Nanobody variants against a Gemmata leucine-rich repeat protein

The starting design is a nanobody (VHH) modelled against a sequence containing two leucine-rich repeats from Gemmata sp. SH-PL17, possibly one domain of a larger protein.

Target sequence: MCGIYAWWTEPLFASPFLSRLESIDLEGLELNAHDVELLAAHPDLSRLRELVLADNDIRTEGAIALANMPQLRGLESLDVRGNRITDRGARALAQSEYLGQLKELYITKNSIRDRNWAVLESRFGDALH

Starting design: EVQLVESGGGQVETGGSLRLSCQASGSTFSDMIFAWFRQRPGKEREFVATIDENGGSTTYGSSVKGRFTISRDNAKSTVYLQMNSLKPEDTAVYYCYALTVRGSSWGQGTQVTVSS

The two are predicted to dock like this:
């Protein structure tokens, strides 16, 4: 069962203010996959270039939700270190049609085996950290 | 860079009240969304309250709803947390958090101790 349900983040992630942000830093806020889904519901993240979700609990389903966000087409930096992401989540990120602008992907401190790390390296190259 | 400085922490008896302040500098205050988090002894940091950029929307953690009130004063560039009916379980370091156009900032924290 996920930790605290994500109700407290709903007004934060629904705010029109997010459309003005170039960077969103949400490190260490006990966020889960549902919080990522709430962020994904925002209609306009076109200015966003950096998203930090390090040291949360978004897991594989959160990684899949990120991989499926068209709003991240312009994203240049994504940090999902320490989120208990598994091989399936890594493959989803590697296969995402939306993460083509990434210059930095931080994804260490997860549960990704060497074979799937190589998949990430193949897709992201020098951007992978 | 946005700087956040908390104040107003201290020791208070059960049932008492305390008001925390978080003064923001380094960017336009009205362009910030604020939240309070706390870390109780031996526990993970947890959400307390949030207030949007114009003060129209607030949300509270279930353990503090009805007892705590978050507010903002744009003229003083300050966010407040009014804490009423305090309990020993409210003993924690309280942190101010701001989300701004350039990213997020954390304050240094202020200790609140509620004695029985």
């Amino acid at each position: 069962m996920c930790g605290i349900y994500a109700w407290w983040t709903e007004p934060l992630f629904a705010s029109p203010f997010l459309s003005r942000l170039e960077s969103i830093d949400l490190e260490g806020l006990e966020l889960n996959a549902h919080d990522v889904e709430l962020l994904a519901a925002h209609p306009d993240l076109s200015r966003l270039r950096e998203l930090v979700l390090a040291d949360n609990d978004i897991r594989t389903e959160g990684a899949i939700a990120l991989a499926n966000m068209p709003q991240l087409r312009g994203l240049e930096s994504l940090d999902v270190r320490g989120n208990r992401i598994t091989d399936r989540g890594a493959r989803a990120l590697a296969q995402s049609e939306y993460l083509g602008q990434l210059k930095e992907l931080y994804i260490t401190k997860n549960s990704i085996r060497d074979r799937n790390w190589a998949v990430l390296e193949s897709r992201f190259g020098d951007a992978l950290h | 860079e946005v700087q956040l400085v908390e104040s107003g922490g201290g020791q208070v008896e059960t049932g008492g009240s305390l008001r925390l302040s978080c003064q923001a500098s380094g960017s336009t205050f009205s362009d910030m969304i604020f939240a309070w988090f706390r870390q109780r002894p031996g526990k993970e940091r947890e959400f307390v309250a949030t207030i949007d950029e114009n003060g129209g929307s607030t949300t509270y953690g279930s353990s503090v709803k009805g007892r705590f009130t978050i507010s903002r004063d744009n003229a003083k560039s300050t966010v407040y947390l009014q804490m009423n009916s305090l309990k020993p379980e409210d003993t924690a370091v309280y942190y101010c958090y701001a989300l701004t156009v350039r990213g997020s900032s954390w304050g240094q924290g202020t200790q609140v101790t509620v004695s029985s």

The nanobody sits on the target with both its CDR loops and its framework. Binder I33 in CDR1 and E53 in CDR2 lie against target F17, while binder D31 forms a salt bridge with target R20 and binder T59 rests on target W7 and P11. In CDR3, L99 meets target L21, and V101 touches target F17 and L21 while making a backbone-to-backbone hydrogen bond with target E22. Binder Y97 and S104 both hydrogen bond to the backbone of target D25, in a strand.

From the framework, F37, F47 and W106 together cover target W8 and L29. Binder R45 hydrogen bonds to the backbone of target G28, and binder E44 lies close to the like charge of target E30.

All structures and binding effects here are computed, judged from a prediction model's view of the interface rather than measured. Each variant is made from the parent, the best design so far, and substitutions always refer to the binder.

D31L with I33N is expected to hurt binding. The parent has a salt bridge to target R20 and nonpolar contact with target F17 at these positions, but the variant cannot be placed reliably, so its contacts are unknown. Leucine cannot pair with arginine, and asparagine is a polar neighbour for a phenyl ring. Either could contribute.

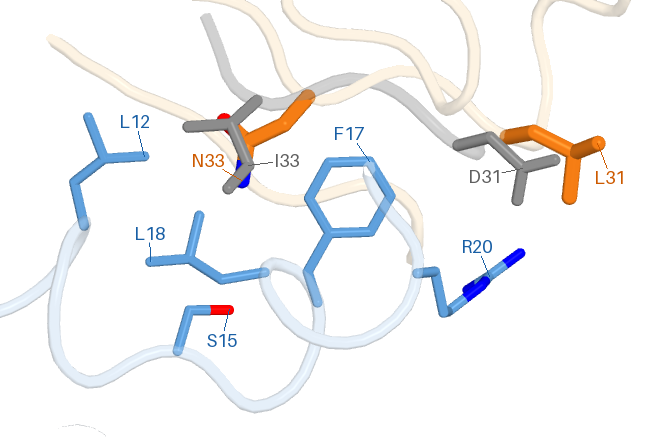
I33N and D31L near target L12, F17 and R20, with old side chains in gray, new ones in orange and target residues in blue. These views use one predicted model apiece and draw its polar contacts as dashes; the description keeps to bonds found in a majority of the models.

With D31S, L99V, T100S and V101Y, predicted affinity decreases, and no dependable binding geometry emerges. The substitutions remove the charge facing target R20, shorten the side chain on target L21 and put a large ring where valine fits against target F17 and L21. A poorer fit to this nonpolar patch is plausible. T100S alters a residue that only grazes the target.

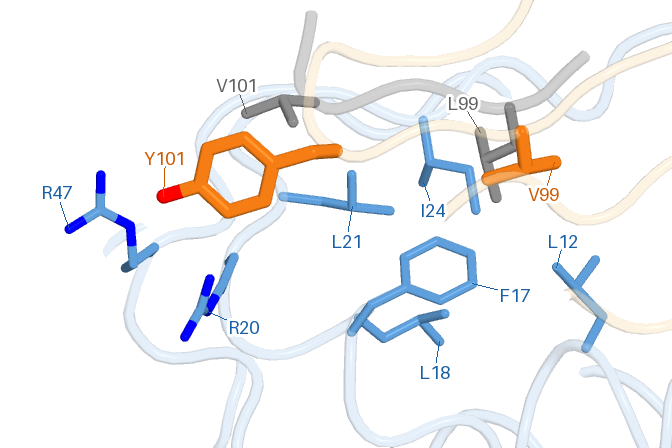
V101Y and L99V beside target F17, R20, L21 and I24.

D31Q, T59D, Y97K and R102N together leave predicted binding about the same, and the parent stays. Q31 gives up the salt bridge, D59 only brushes target P11 and S15, and N102 has no consistent contact. K97 rests against target D25 without the tyrosine's hydrogen bond. The nanobody also shifts, losing some other contacts while bringing its I33 onto target L21, E46 onto target W8 and F47 onto target P11. These gains may offset the losses, and the salt bridge appears dispensable in this arrangement.

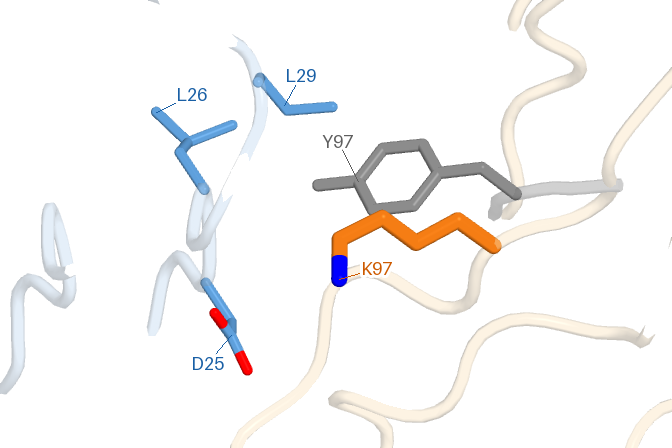
Y97K with target D25, L26 and L29.

The pair Y97R and L99E comes out behind in the prediction. Its placement is uncertain, so any explanation rests on the parent. There L99 lies against target L21, where a glutamate would probably have to shed water without finding a charged partner. Y97R also removes the hydroxyl that bonds to the backbone of target D25.

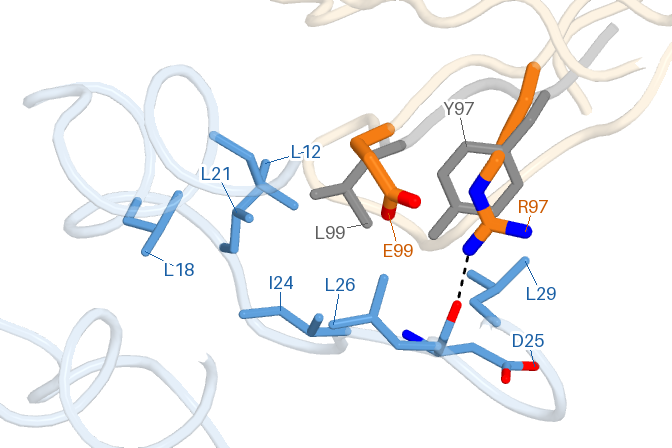
L99E and Y97R among target L21, I24, D25 and L26.

I33D alone sharply reduces predicted binding. The isoleucine lies against target F17, and with aspartate the model finds no convincing way to seat the nanobody. Here the loss belongs to a single substitution. The likely reason is that a short, charged side chain gives up hydrophobic contact and is costly to bury beside an aromatic ring.

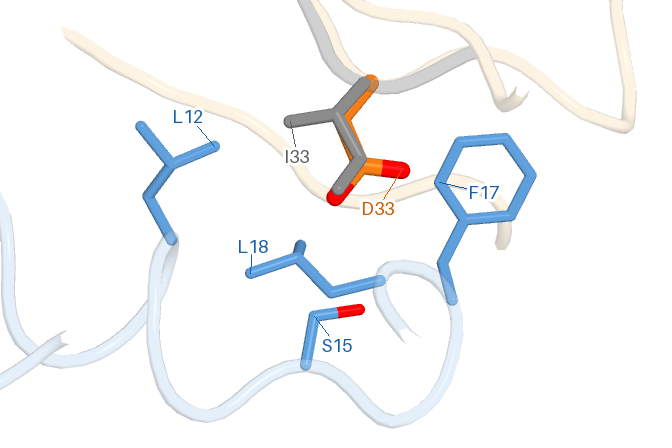
I33D, laid onto the parent's pose, with target L12, S15, F17 and L18.

I33F with T100Q improves predicted binding, and this variant becomes the parent. F33 keeps the contact with target F17 and also reaches target L12, while Q100, like the threonine, only skims the surface. Elsewhere, binder V101 gains contact with target E22, binder R45 loses its hydrogen bond, and binder S104 sits less closely on target D25. Wider coverage of the nonpolar patch could explain the gain, but the two substitutions are not separated here.

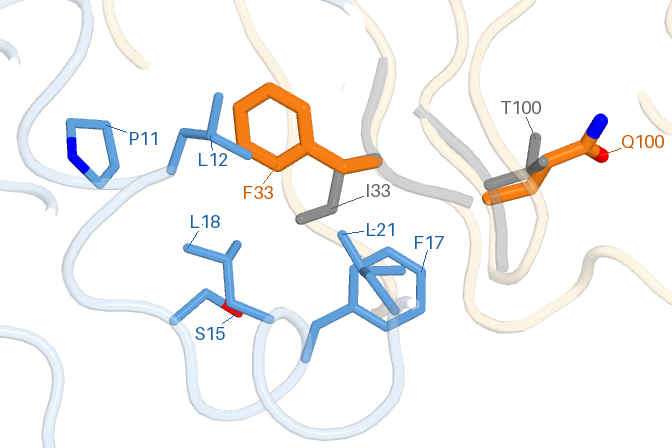
I33F and T100Q with target P11, L12, F17 and L21.

Combining D31R, E53H, T59V and Q100K lowers predicted affinity. R31 touches target F17, but it replaces the salt bridge with a positive charge close to target R20. H53 loses the glutamate's contact with target F17, and K100 remains peripheral. V59 adds target W8 to the existing P11 contact, and binder F33 spreads onto target P11 and S15. Charge repulsion and the loss at position 53 may outweigh this extra packing.

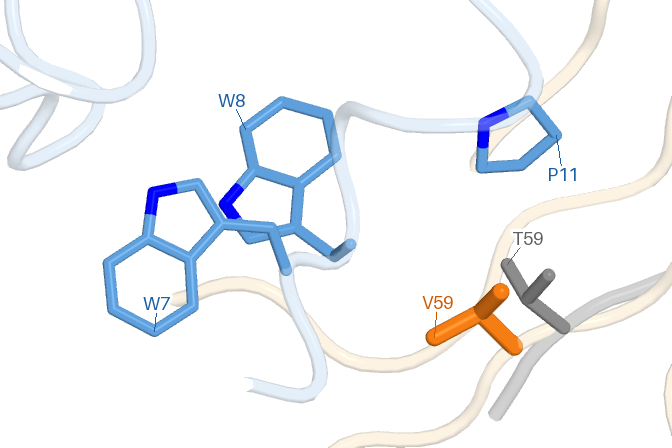
T59V beside target W7, W8 and P11.

G103N makes no appreciable difference to predicted binding and is not carried forward. Glycine and asparagine both make only glancing contact with target S23. This CDR3 position seems to have room for a side chain but little for an amide to engage.

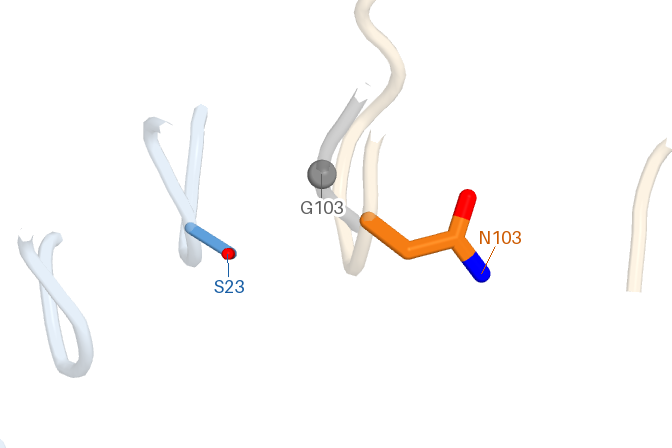
G103N next to target S23.

For F33I with R102K, predicted binding is essentially unchanged, so the parent keeps F33 and R102. I33 reaches target L12 and F17 just as the phenylalanine does. K102 stays at the edge of the interface, without the salt bridge that the parent's arginine makes to target E22. Either hydrophobic residue apparently serves at 33, which cautions against crediting the earlier gain to the aromatic ring alone.

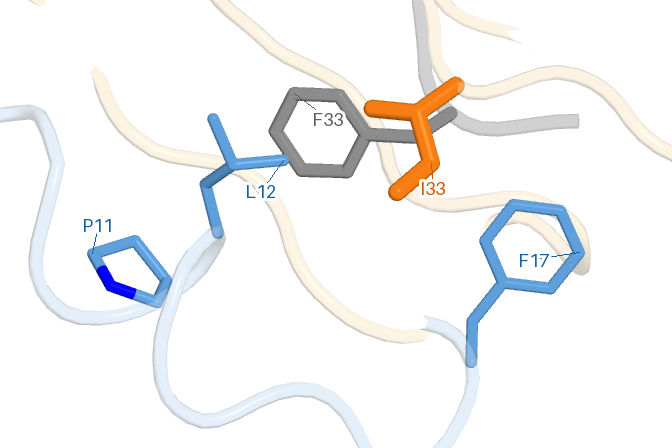
F33I with target P11, L12 and F17.

M32F, F33Q, L99Y and G103N are together expected to hurt badly, and the model cannot settle on a complex. In the parent, F33 and L99 cover target L12, F17 and L21, while M32 hardly reaches the target. Glutamine makes that cover more polar, and tyrosine may be too bulky for the leucine's place. G103N is a less likely cause, being neutral alone.

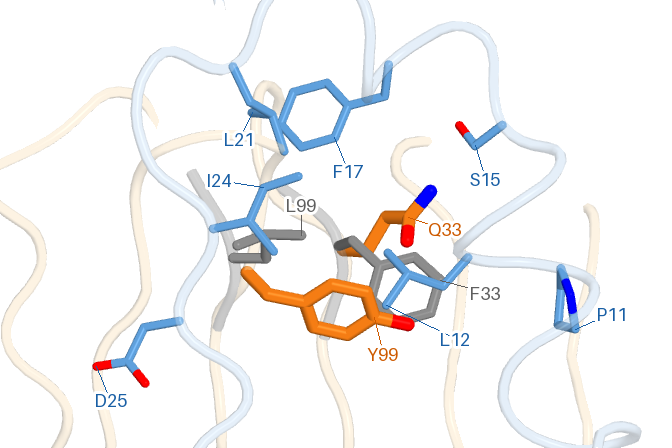
L99Y and F33Q, laid onto the parent's pose, with target L12, F17, L21 and I24.

The variant carrying F33L, V101Y and S104R falls behind the parent in the prediction and has no reliable orientation. The parent's V101 and S104 hydrogen bond to the target backbone at E22 and D25, and much larger side chains could obstruct so close an approach. Both variants containing V101Y fare poorly, though neither isolates it, and F33L may also contribute.

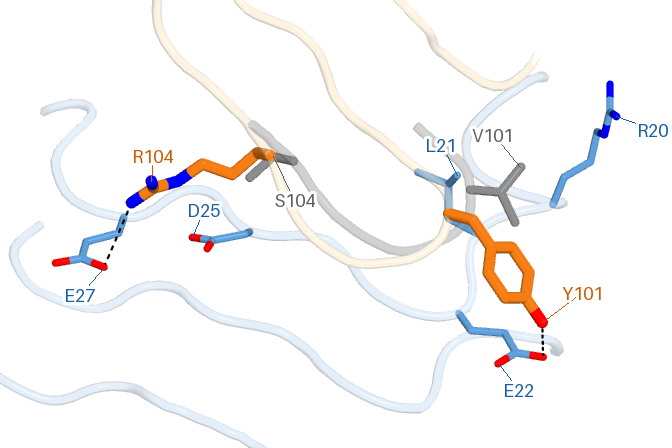
V101Y and S104R along target R20, L21, E22 and D25.

With S57Y, Y97F and L99T, predicted binding is reduced, and the new contacts cannot be read with confidence. Phenylalanine lacks the hydroxyl that bonds to target D25, and threonine is shorter and more polar than the leucine on target L12 and L21. Both are plausible costs. S57 has no regular partner in the parent, leaving little basis for judging its replacement.

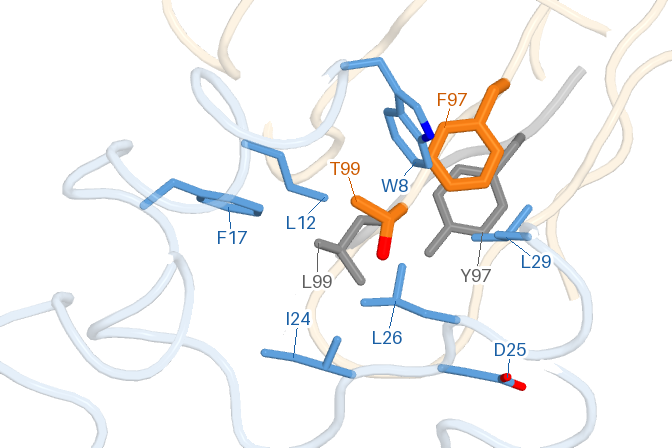
L99T and Y97F near target L12, I24, D25 and L26.

E53W, Y97R, L99Y and G103R produce a large drop in predicted affinity, with no trustworthy docking. Every substitution adds bulk, at positions that face target F17, D25, L12, L21 and S23 in the parent, so crowding is a reasonable guess. Each variant that replaces binder L99 has come out behind, although always with other substitutions alongside.

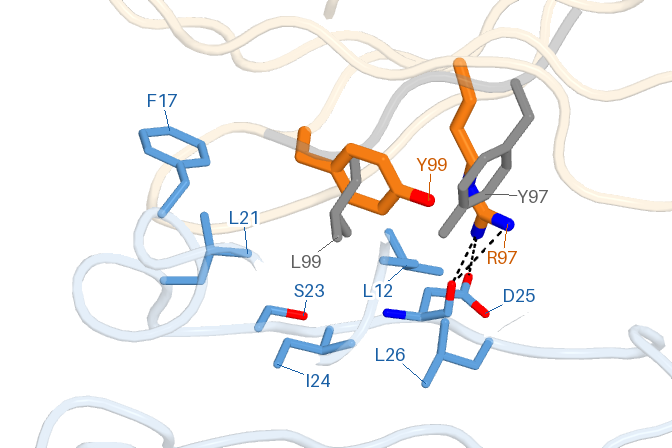
L99Y and Y97R with target L12, L21, I24 and D25.

T59S, Y97W and S104N produce a large increase in predicted affinity, and all three pass into the new parent. S59 lets go of target P11. W97 loses the tyrosine's hydrogen bond and lies loosely near target L12, I24, D25 and L26. N104 keeps the serine's bond to the backbone of target D25 and adds close contact with that residue.

Nearby, binder L99 gains target I24, binder V101 gains target F17, and binder F33 moves from target F17 to P11. The light contacts of W97 do not by themselves explain so large a gain. The substitutions may jointly let CDR3 seat better along the strand.

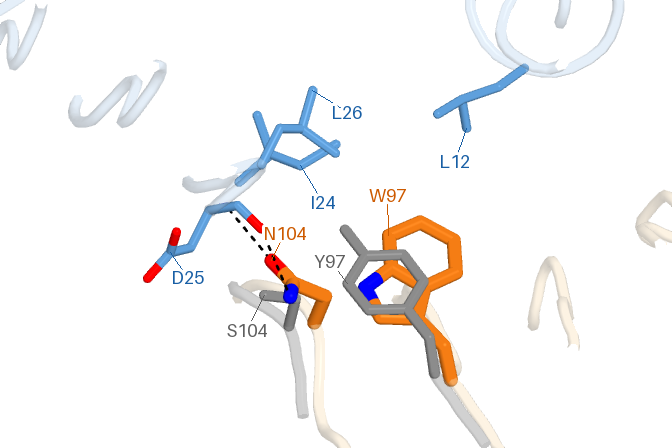
Y97W and S104N beside target L12, I24, D25 and L26.

A variant with F33L, W97Y and N104T comes out far behind in the prediction. Y97 recovers its hydrogen bond to target D25, T104 makes the same kinds of contact as asparagine, and L33 lies on target L12 and F17 instead of P11 and L12. Binder L99 and V101 both lose target F17, while binder E53 and S59 gain contacts and binder E44 presses against target E30. The restored bond is evidently not enough, and the hold of CDR3 on target F17 may matter more. S59 is still present, which suggests that it does not explain the preceding gain alone.

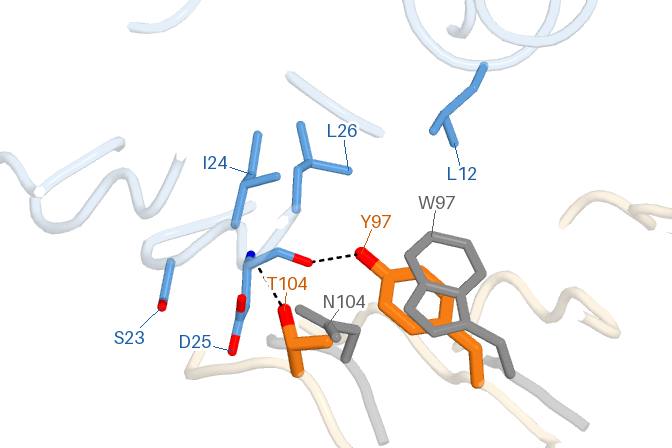
N104T and W97Y beside target S23, I24, D25 and L26.

V101P on its own is expected to help, and it joins the parent. Like valine, proline lies against target F17 and R20 and keeps the backbone hydrogen bond with target E22, presumably through its carbonyl, since it has no amide hydrogen. The unchanged contacts do not explain the gain. One possibility is that the ring holds CDR3 in a shape suited to the target.

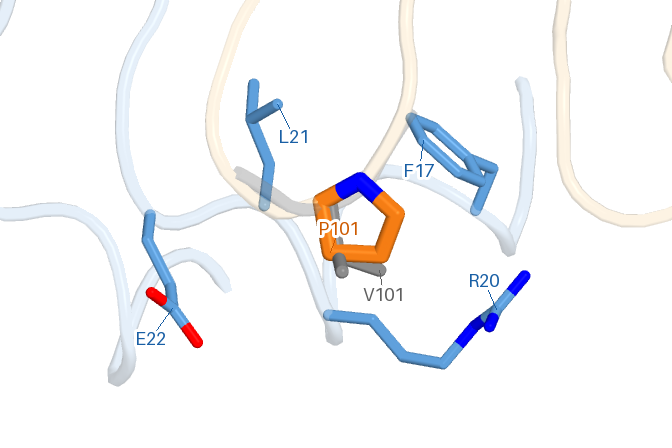
V101P with target F17, R20, L21 and E22.

With E53L, N54S, S57T and R102K, predicted binding improves, and the set is kept. L53 settles on target F17, which the parent's glutamate only grazes, giving the ring a nonpolar neighbour. K102 forms a salt bridge with target E22, T57 brushes target P11, and S54 has no lasting contact. Binder L99 also gains target L12, and binder E44 no longer sits near the like charge of target E30. Packing and electrostatics may both contribute, but no substitution is isolated, and the earlier variant with R102K makes no such bridge.

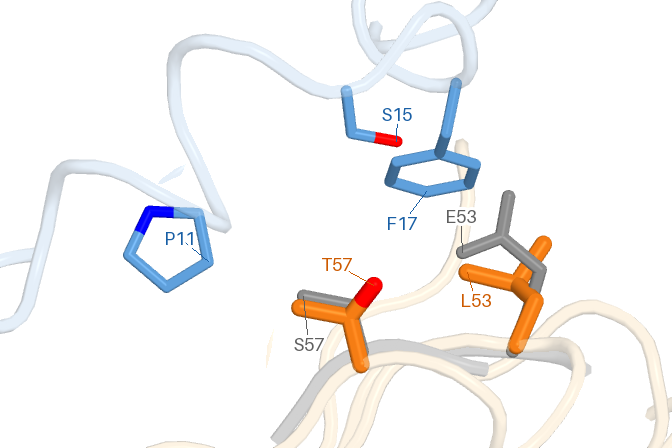
E53L and S57T near target P11, S15 and F17.

This last variant is the best overall, far ahead of the start in predicted binding and with a confidently modelled interface. It carries I33F, E53L, N54S, S57T, T59S, Y97W, T100Q, V101P, R102K and S104N.

Final design: EVQLVESGGGQVETGGSLRLSCQASGSTFSDMFFAWFRQRPGKEREFVATIDLSGGTTSYGSSVKGRFTISRDNAKSTVYLQMNSLKPEDTAVYYCWALQPKGNSWGQGTQVTVSS

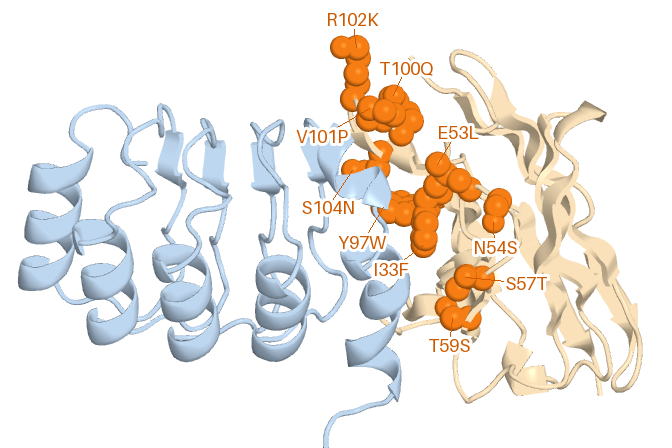
The whole final complex, with the target in pale blue, the binder in pale orange and side chains that differ from the start as orange spheres.

The predictions favor a binder that covers the target's nonpolar patch of P11, L12, F17, L21 and I24 with hydrophobic side chains. That means phenylalanine or isoleucine at binder position 33, leucine at 99 and, in the best design, leucine at 53. The framework aromatics F37, F47 and W106 cover target W8 and L29, although no variant tests them.

Along the target's E22 to D25 stretch, the predictions favor backbone hydrogen bonds from compact CDR3 residues: proline at 101, and asparagine at 104 in combination with tryptophan at 97. Around the patch, the best design matches charges, with binder D31 facing target R20 and binder K102 facing target E22, though neither pairing appears essential.

The clearest thing to avoid is aspartate at binder position 33. Evidence from combined substitutions also argues against other polar residues there, replacing L99, tyrosine at 101, arginine at 104 and a positive charge facing target R20.